Shaping a minibinder against the RRM domain of RBM19

The target is an RNA recognition motif (RRM) domain from human probable RNA-binding protein 19, or RBM19. The site lies across its beta strands and neighbouring loops, where nonpolar side chains sit among charged and polar ones.

Target sequence: TVILVKNLPAGTLAAQLQETFGHFGSLGRVLLPEGGITAIVEFLEPLEARKAFRHLAYSKFHHVPLYLEWAPV

The starting binder, a helical protein of 72 residues: SPRAERNMRQFVRKFAELVYEKLAGRPPSDAVLDRVADQVMAEARRRGPAFDYDSAIPETIRRVREAVAAEQ

Modelled complex:
């Protein structure tokens, strides 16, 4: 299950996303393009992805609300 | 710029690999990934500077879906 992570602050590092989302389960790929404010976070287990989505949607990430969407895959 | 294009293509290729595995249940070939990446980058060039990473994501998904469907 794959989450699109939007509205990221400038300078966000992939490691920060791995730490934040990794609290909810085992991650696969984390893709954060250079200079981008949208990232891809893959969870290995669907239930963990759903939990992360519920808890992190609109949460504050470095003082800005985090916008999450499900990738249509 | 050449660097910006290389960076976007690399992202598109990695994301295409992820999408392909999810949709097909098998790893993609390098040929399929390169074709998808080339198709997305060709679309980026046609659409010009407004084509950003947020545009590249749905375009990549569309191209991978087409590739998987063509293999069946």
């Amino acid at each position: 299950t794959v989450i699109l992570v939007k509205n990221l602050p400038a300078g966000t590092l992939a490691a920060q996303l791995q730490e934040t989302f990794g609290h909810f389960g085992s991650l696969g790929r984390v893709l954060l393009p250079e200079g981008g404010i949208t990232a891809i976070v893959e969870f290995l287990e669907p239930l963990e992805a759903r939990k992360a989505f519920r808890h992190l949607a609109y949460s504050k990430f470095h003082h800005v609300p985090l916008y999450l969407e499900w990738a249509p895959v | 710029s050449p660097r910006a294009e290389r960076n976007m293509r690399q992202f598109v290729r990695k994301f295409a690999e992820l999408v392909y595995e999810k949709l097909a249940g098998r790893p993609p070939s390098d040929a399929v990934l390169d074709r998808v990446a080339d198709q997305v980058m060709a679309e980026a060039r046609r659409r010009g500077p407004a084509f950003d990473y947020d545009s590249a994501i749905p375009e990549t998904i569309r191209r991978v879906r087409e590739a998987v469907a063509a293999e069946q």

Every structure and every statement about binding here comes from computation, not measurement.

The binder meets the target with its first and third helices. From the first, Phe11 and Phe15 rest on the target's Leu31 and Ile40, while Glu21 and Lys22 form salt bridges with its Arg29 and Glu42. From the third, Tyr53, Ile57 and Ile61 lie against the target's Pro33, Ile40 and Pro72, respectively. Each round mutates the running best, initially this design, and is compared with it.

What happens if we change asparagine 7 to leucine and glutamate 17 to serine in the first helix, and isoleucine 57 to valine in the third? Predicted affinity decreases. Leu7 touches the target's Glu34 but cannot make the hydrogen bond that asparagine did, and the shorter Val57 keeps the target's Leu4 while losing Ile40. Position 17 only grazes the target's Arg29 either way. Either loss could matter, and the starting design stays.

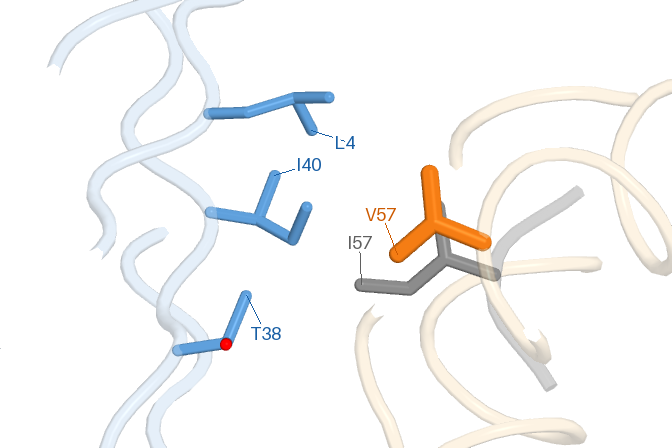
Isoleucine 57 to valine near the target's Leu4, Thr38 and Ile40, with the old side chain gray, the new one orange and target residues blue. These views use one predicted model apiece and draw its polar contacts as dashes; some don't hold up in repeat predictions, and the text doesn't count them.

How about arginine 3 to lysine, lysine 14 to isoleucine and leucine 18 to aspartate, all in the first helix? The variant is predicted to bind far worse, and no reliable complex emerges. Arg3 has no stable contact to lose, but Lys14 rests on the target's Leu31, and Leu18 on its Arg29 and Glu42. Aspartate would put a negative charge beside Glu42, a plausible cost that we cannot separate from the others.

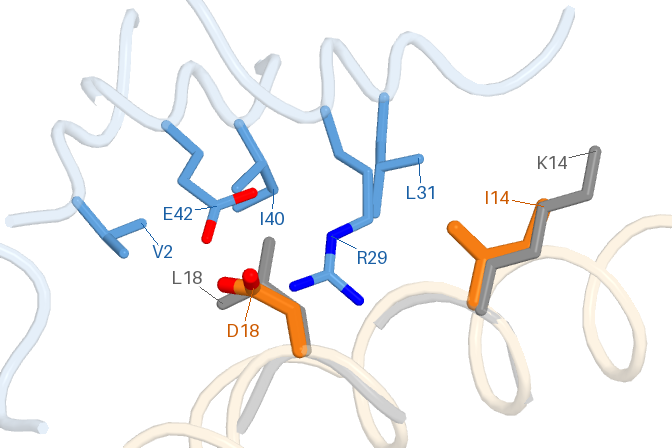
Leucine 18 to aspartate and lysine 14 to isoleucine, overlaid on the earlier design's pose, near the target's Arg29, Leu31 and Glu42.

What does aspartate 54 to valine do in the third helix? It is expected to reduce affinity sharply. Aspartate hydrogen-bonds to the target's Thr38, whereas valine can only lean against it, and the bond from the binder's Asn7 to the target's Glu34 also disappears. In this setting, nonpolar contact seems a poor substitute.

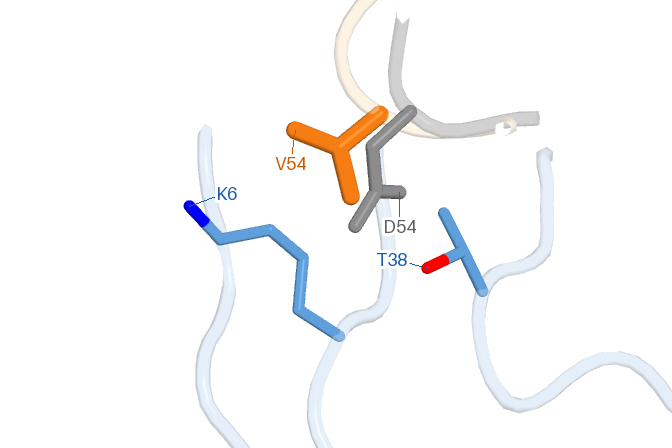
Aspartate 54 to valine, with the target's Lys6 and Thr38.

Suppose we change glutamate 17 to phenylalanine, leucine 18 to tryptophan and aspartate 54 to arginine? Predicted affinity decreases greatly, and the binder's placement becomes uncertain. Tryptophan may be too bulky for leucine's place against the target's Arg29 and Glu42, while arginine replaces the partner of the target's Thr38 and brings positive charge near its Lys6. The blame cannot be assigned to any one mutation.

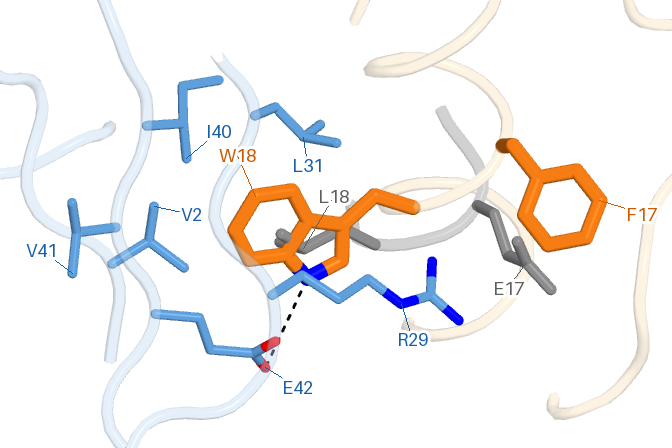
Leucine 18 to tryptophan and glutamate 17 to phenylalanine, near the target's Val2, Arg29, Leu31 and Glu42.

What follows from one mutation in each helix: lysine 14 to glutamate, alanine 37 to valine and proline 58 to tyrosine? This design is predicted to bind better and becomes the running best, with all three carried forward. Pro58 has no lasting contact, but Tyr58 lies against the target's Leu4 and Pro72 and hydrogen-bonds to its Lys6 and Glu69. A ring tipped with a hydroxyl suits such mixed surroundings. The binder's Ile57 also gains the target's Thr38, Glu14 stays on its Leu31, and Val37 remains off the interface. Tyrosine is the likeliest contributor, though it is not tested alone.

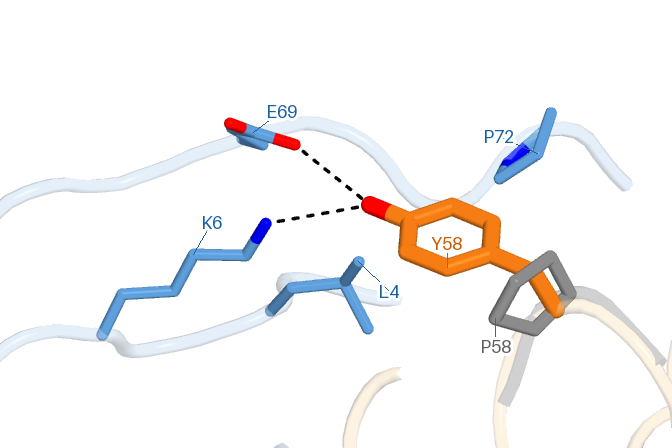
Proline 58 to tyrosine, with the target's Leu4, Lys6, Glu69 and Pro72.

And aspartate 54 to valine on this background? Predicted affinity increases, and Val54 joins the running best. It gives up the hydrogen bond to the target's Thr38 and settles against Lys6, whose long carbon stem offers nonpolar surface. Meanwhile the binder's Asn7 loses its bond to Glu34, Ile57 leaves Thr38, and Tyr58 leaves Leu4, so the contacts do not fully explain the gain. The same mutation has now had opposite effects, perhaps because Tyr58, one helical turn away, changes its surroundings.

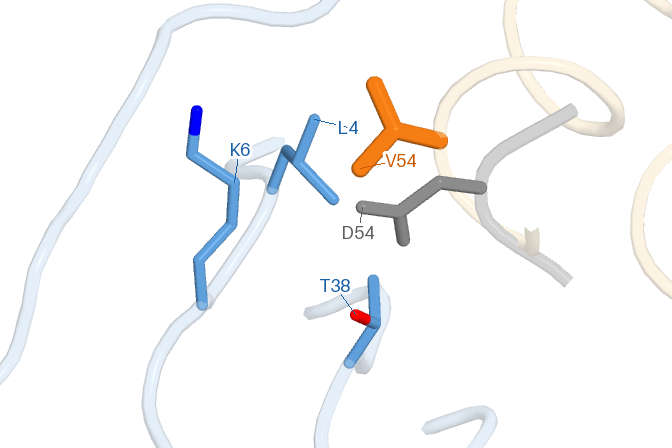
Aspartate 54 to valine, with the target's Leu4, Lys6 and Thr38.

What would leucine 18 to tyrosine do by itself? It is expected to reduce affinity greatly, leaving no dependable binding arrangement. Leucine lies against the target's Arg29 and Glu42, and a longer, rigid ring may not fit there. This time the loss belongs to position 18 alone.

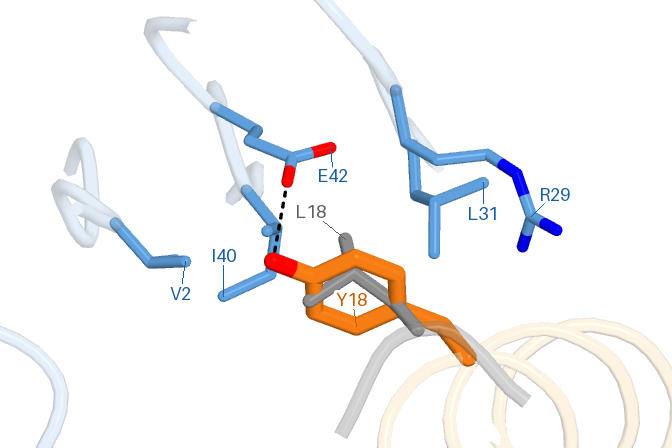
Leucine 18 to tyrosine, near the target's Val2, Arg29, Ile40 and Glu42.

And leucine 18 to methionine? The design is predicted to bind worse, though the drop is smaller than with tyrosine. Methionine keeps the target's Arg29 and Glu42 and also reaches Val2 and Ile40. Wider contact is no guarantee of a better fit: leucine's compact branched shape may suit the space better than a flexible chain that must be held still.

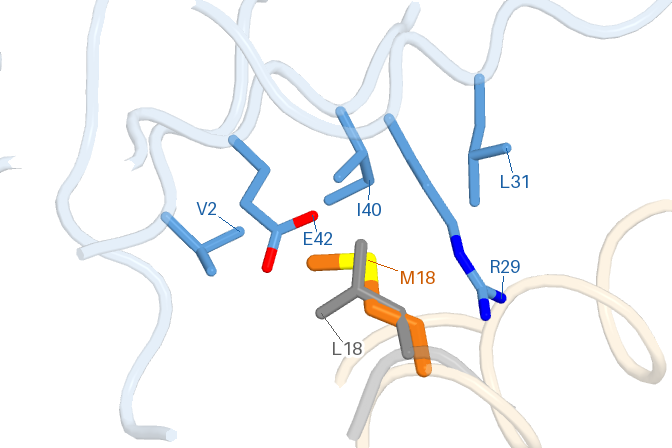
Leucine 18 to methionine, with the target's Val2, Arg29, Ile40 and Glu42.

What comes of lysine 22 to alanine in the first helix, with tyrosine 53 to valine and arginine 65 to isoleucine in the third? Predicted affinity decreases steeply, and the complex is no longer modelled with confidence. In the running best, Lys22 pairs with the target's Glu42 and touches Val2 and Val73, Tyr53 covers its Pro33 and Thr38, and Arg65 hydrogen-bonds to the backbone of its Pro72. The shorter nonpolar replacements cannot supply those polar interactions, though the separate costs are unknown.

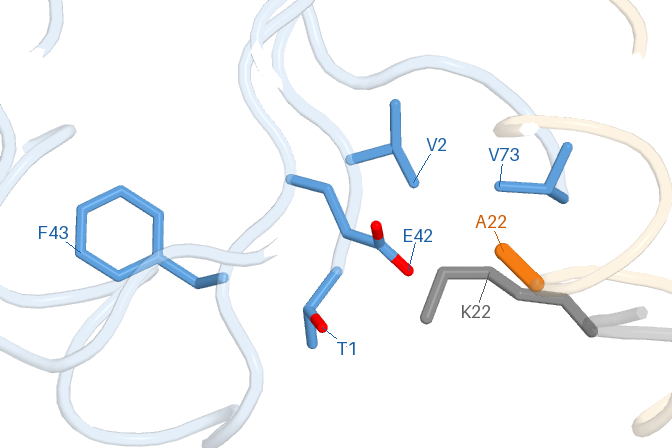
Lysine 22 to alanine, overlaid on the earlier design's pose, near the target's Val2, Glu42 and Val73.

How does tyrosine 53 to isoleucine fare alone? It is expected to reduce affinity. Both side chains touch the target's Pro33 and Thr38, so the partners offer no explanation. Aromatic rings often stack well on proline, and a branched side chain may cover it less effectively.

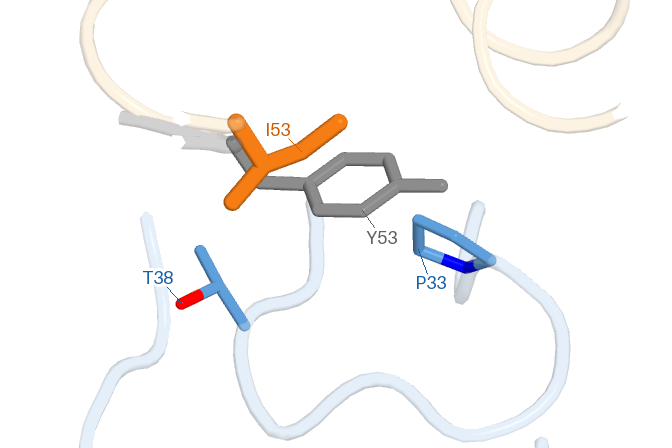
Tyrosine 53 to isoleucine, with the target's Pro33 and Thr38.

What if we combine glutamate 17 to arginine, leucine 18 to alanine and isoleucine 57 to phenylalanine? The result is predicted to bind much worse, with no trustworthy placement on the target. In the running best, Glu17 now forms a salt bridge with the target's Arg29, which another arginine would repel. Alanine removes most of Leu18's packing surface, and phenylalanine may crowd the target's Ile40. Any of these could contribute.

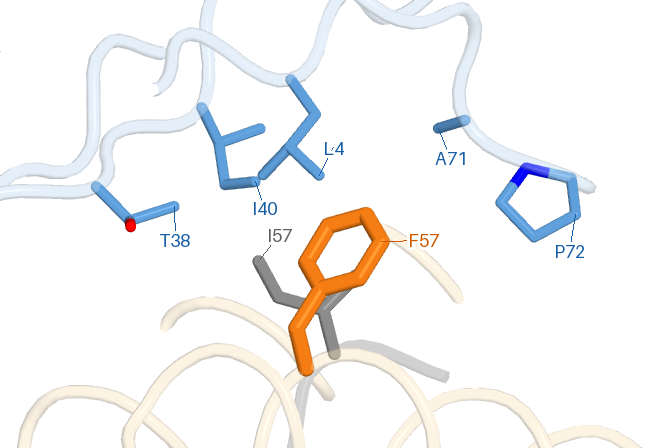
Isoleucine 57 to phenylalanine, near the target's Leu4, Thr38, Ile40 and Pro72.

What about phenylalanine 11 to leucine in the first helix? Predicted affinity decreases by a wide margin. The ring spans the target's Leu31, Pro33 and Ile40, while leucine retains only Pro33. The binder's Tyr58 regains the target's Leu4, but that does not compensate. Being nonpolar is apparently not enough here; the patch seems to need the ring's breadth.

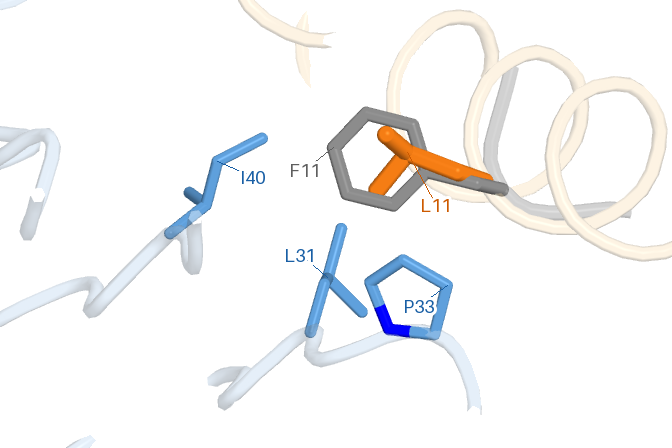
Phenylalanine 11 to leucine, with the target's Leu31, Pro33 and Ile40.

What does leucine 23 to arginine bring at the end of the first helix? It is expected to enhance affinity, and Arg23 enters the running best. Leucine makes no consistent contact, whereas the long arginine donates a hydrogen bond to the backbone of Val73, the last residue of the target chain shown. The binder's Phe15 also gains Val73, and Tyr58 returns to the target's Leu4. Securing this edge may help the neighbouring residues settle.

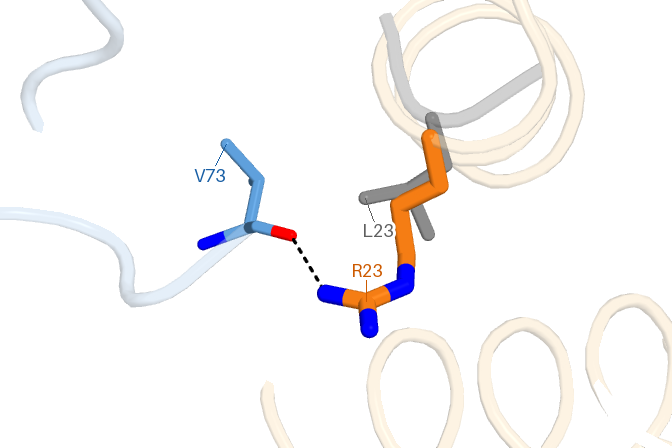
Leucine 23 to arginine, with the target's Val73.

How does the third helix take isoleucine 57 to methionine? The design is predicted to bind far worse. Methionine keeps the target's Ile40 and adds Leu4, which the binder's Val54 now touches too, while Tyr58 loses it. The longer chain may displace tyrosine, but Tyr58 also leaves Leu4 in the sixth round, where the prediction improves, so these contacts hardly explain so large a drop.

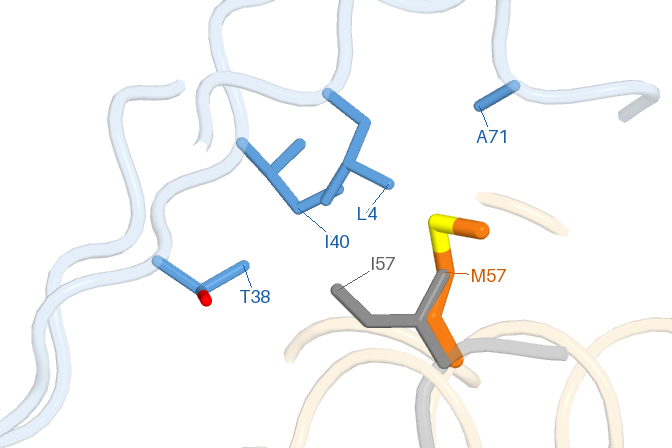
Isoleucine 57 to methionine, with the target's Leu4, Thr38, Ile40 and Ala71.

What of asparagine 7 to glutamine? Predicted affinity is essentially unchanged, and the running best keeps asparagine. Either amide only brushes the target's Glu34, so the extra length appears to add little. The binder's Phe11 slips off the target's Ile40 without evident cost.

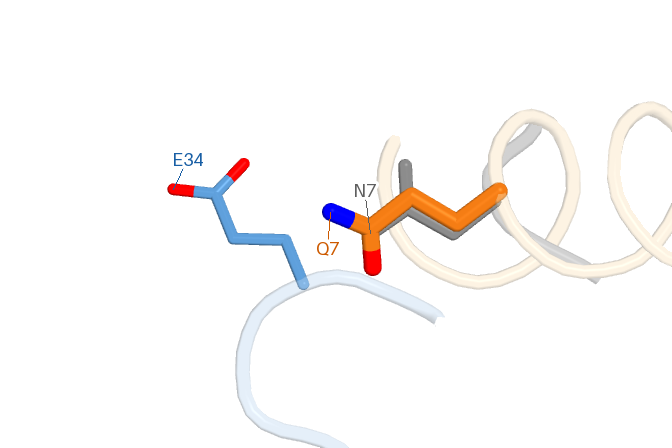
Asparagine 7 to glutamine, with the target's Glu34.

How does the first helix respond to arginine 3 to tyrosine, valine 19 to tryptophan and lysine 22 to tyrosine? Together they are expected to reduce affinity severely, and no convincing complex forms. Arg3 by now has a salt bridge to the target's Glu34, as Lys22 does to its Glu42, and neutral tyrosines can preserve neither. Tryptophan may also overfill Val19's place against the target's Val73. The individual effects remain unresolved.

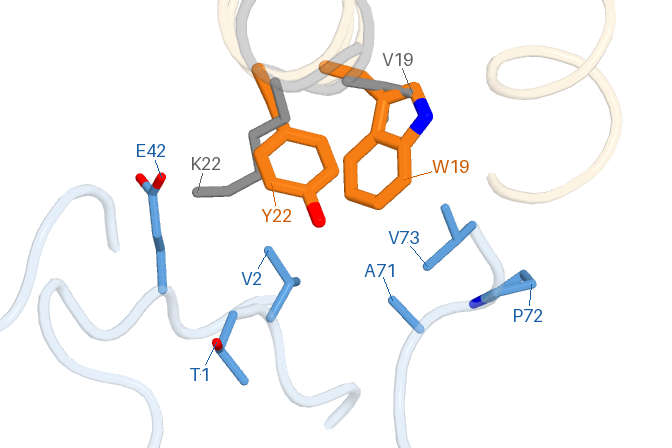
Lysine 22 to tyrosine and valine 19 to tryptophan, near the target's Val2, Glu42, Pro72 and Val73.

What happens with glutamate 21 to methionine, arginine 23 to leucine and isoleucine 57 to leucine? Predicted affinity decreases greatly. Met21 loses the salt bridge to the target's Arg29, although the binder's Glu17 picks one up. Leu23 cannot hydrogen-bond to the target's Val73, and Phe15 loses that residue too, reversing the earlier gain. Leu57 touches the target's Leu4 as well as Ile40, much as methionine does. All three mutations may share the cost.

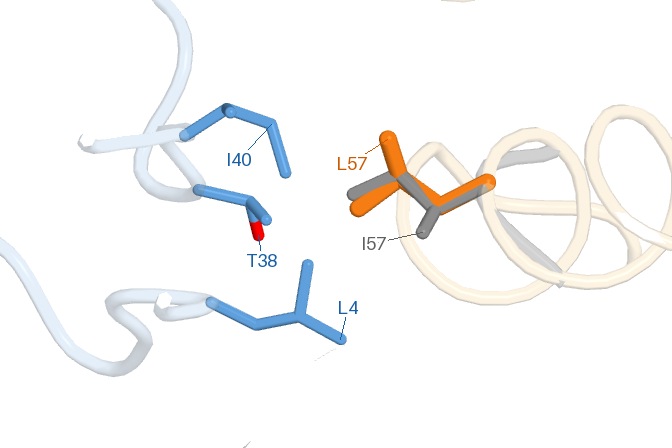
Isoleucine 57 to leucine, with the target's Leu4, Thr38 and Ile40.

The best design overall is therefore the one from the thirteenth round, carrying Glu14, Arg23, Val37, Val54 and Tyr58. It is predicted to bind far better than the start, and its interface is modelled with confidence.

Its sequence: SPRAERNMRQFVREFAELVYEKRAGRPPSDAVLDRVVDQVMAEARRRGPAFDYVSAIYETIRRVREAVAAEQ

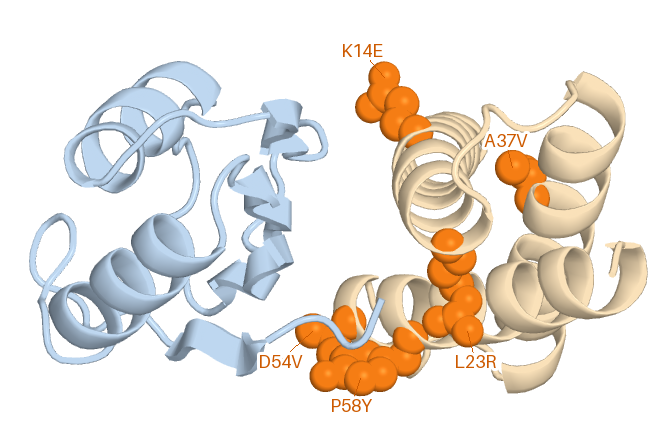
The final complex, with the target pale blue, the binder pale orange and side chains that differ from the start as orange spheres.

So what does this target want from a binder? The predictions favor a closely fitted nonpolar centre: phenylalanine at binder position 11 over the target's Leu31, Pro33 and Ile40, leucine at 18 against Arg29 and Glu42, tyrosine at 53 on Pro33, and isoleucine at 57 on Ile40. The binder's Phe15, Val19 and Ile61 extend this surface toward the target's Val73, though none is tested alone. The best models also have tyrosine at 58, reaching the target's Leu4, Pro72 and Glu69, and valine at 54 is favored only on the background containing that tyrosine.

Around the edge, the predictions favor arginine at 23, bonding to the backbone of the target's Val73. With less direct evidence, they support keeping the binder's Arg3, Glu21 and Lys22 opposite the target's Glu34, Arg29 and Glu42, and Arg65 on the backbone of its Pro72. They argue against shrinking the rings at 11 and 53, putting bulky rings at 18, stripping charges from the rim, or trading branched side chains at 18 and 57 for methionine merely to touch more of the target.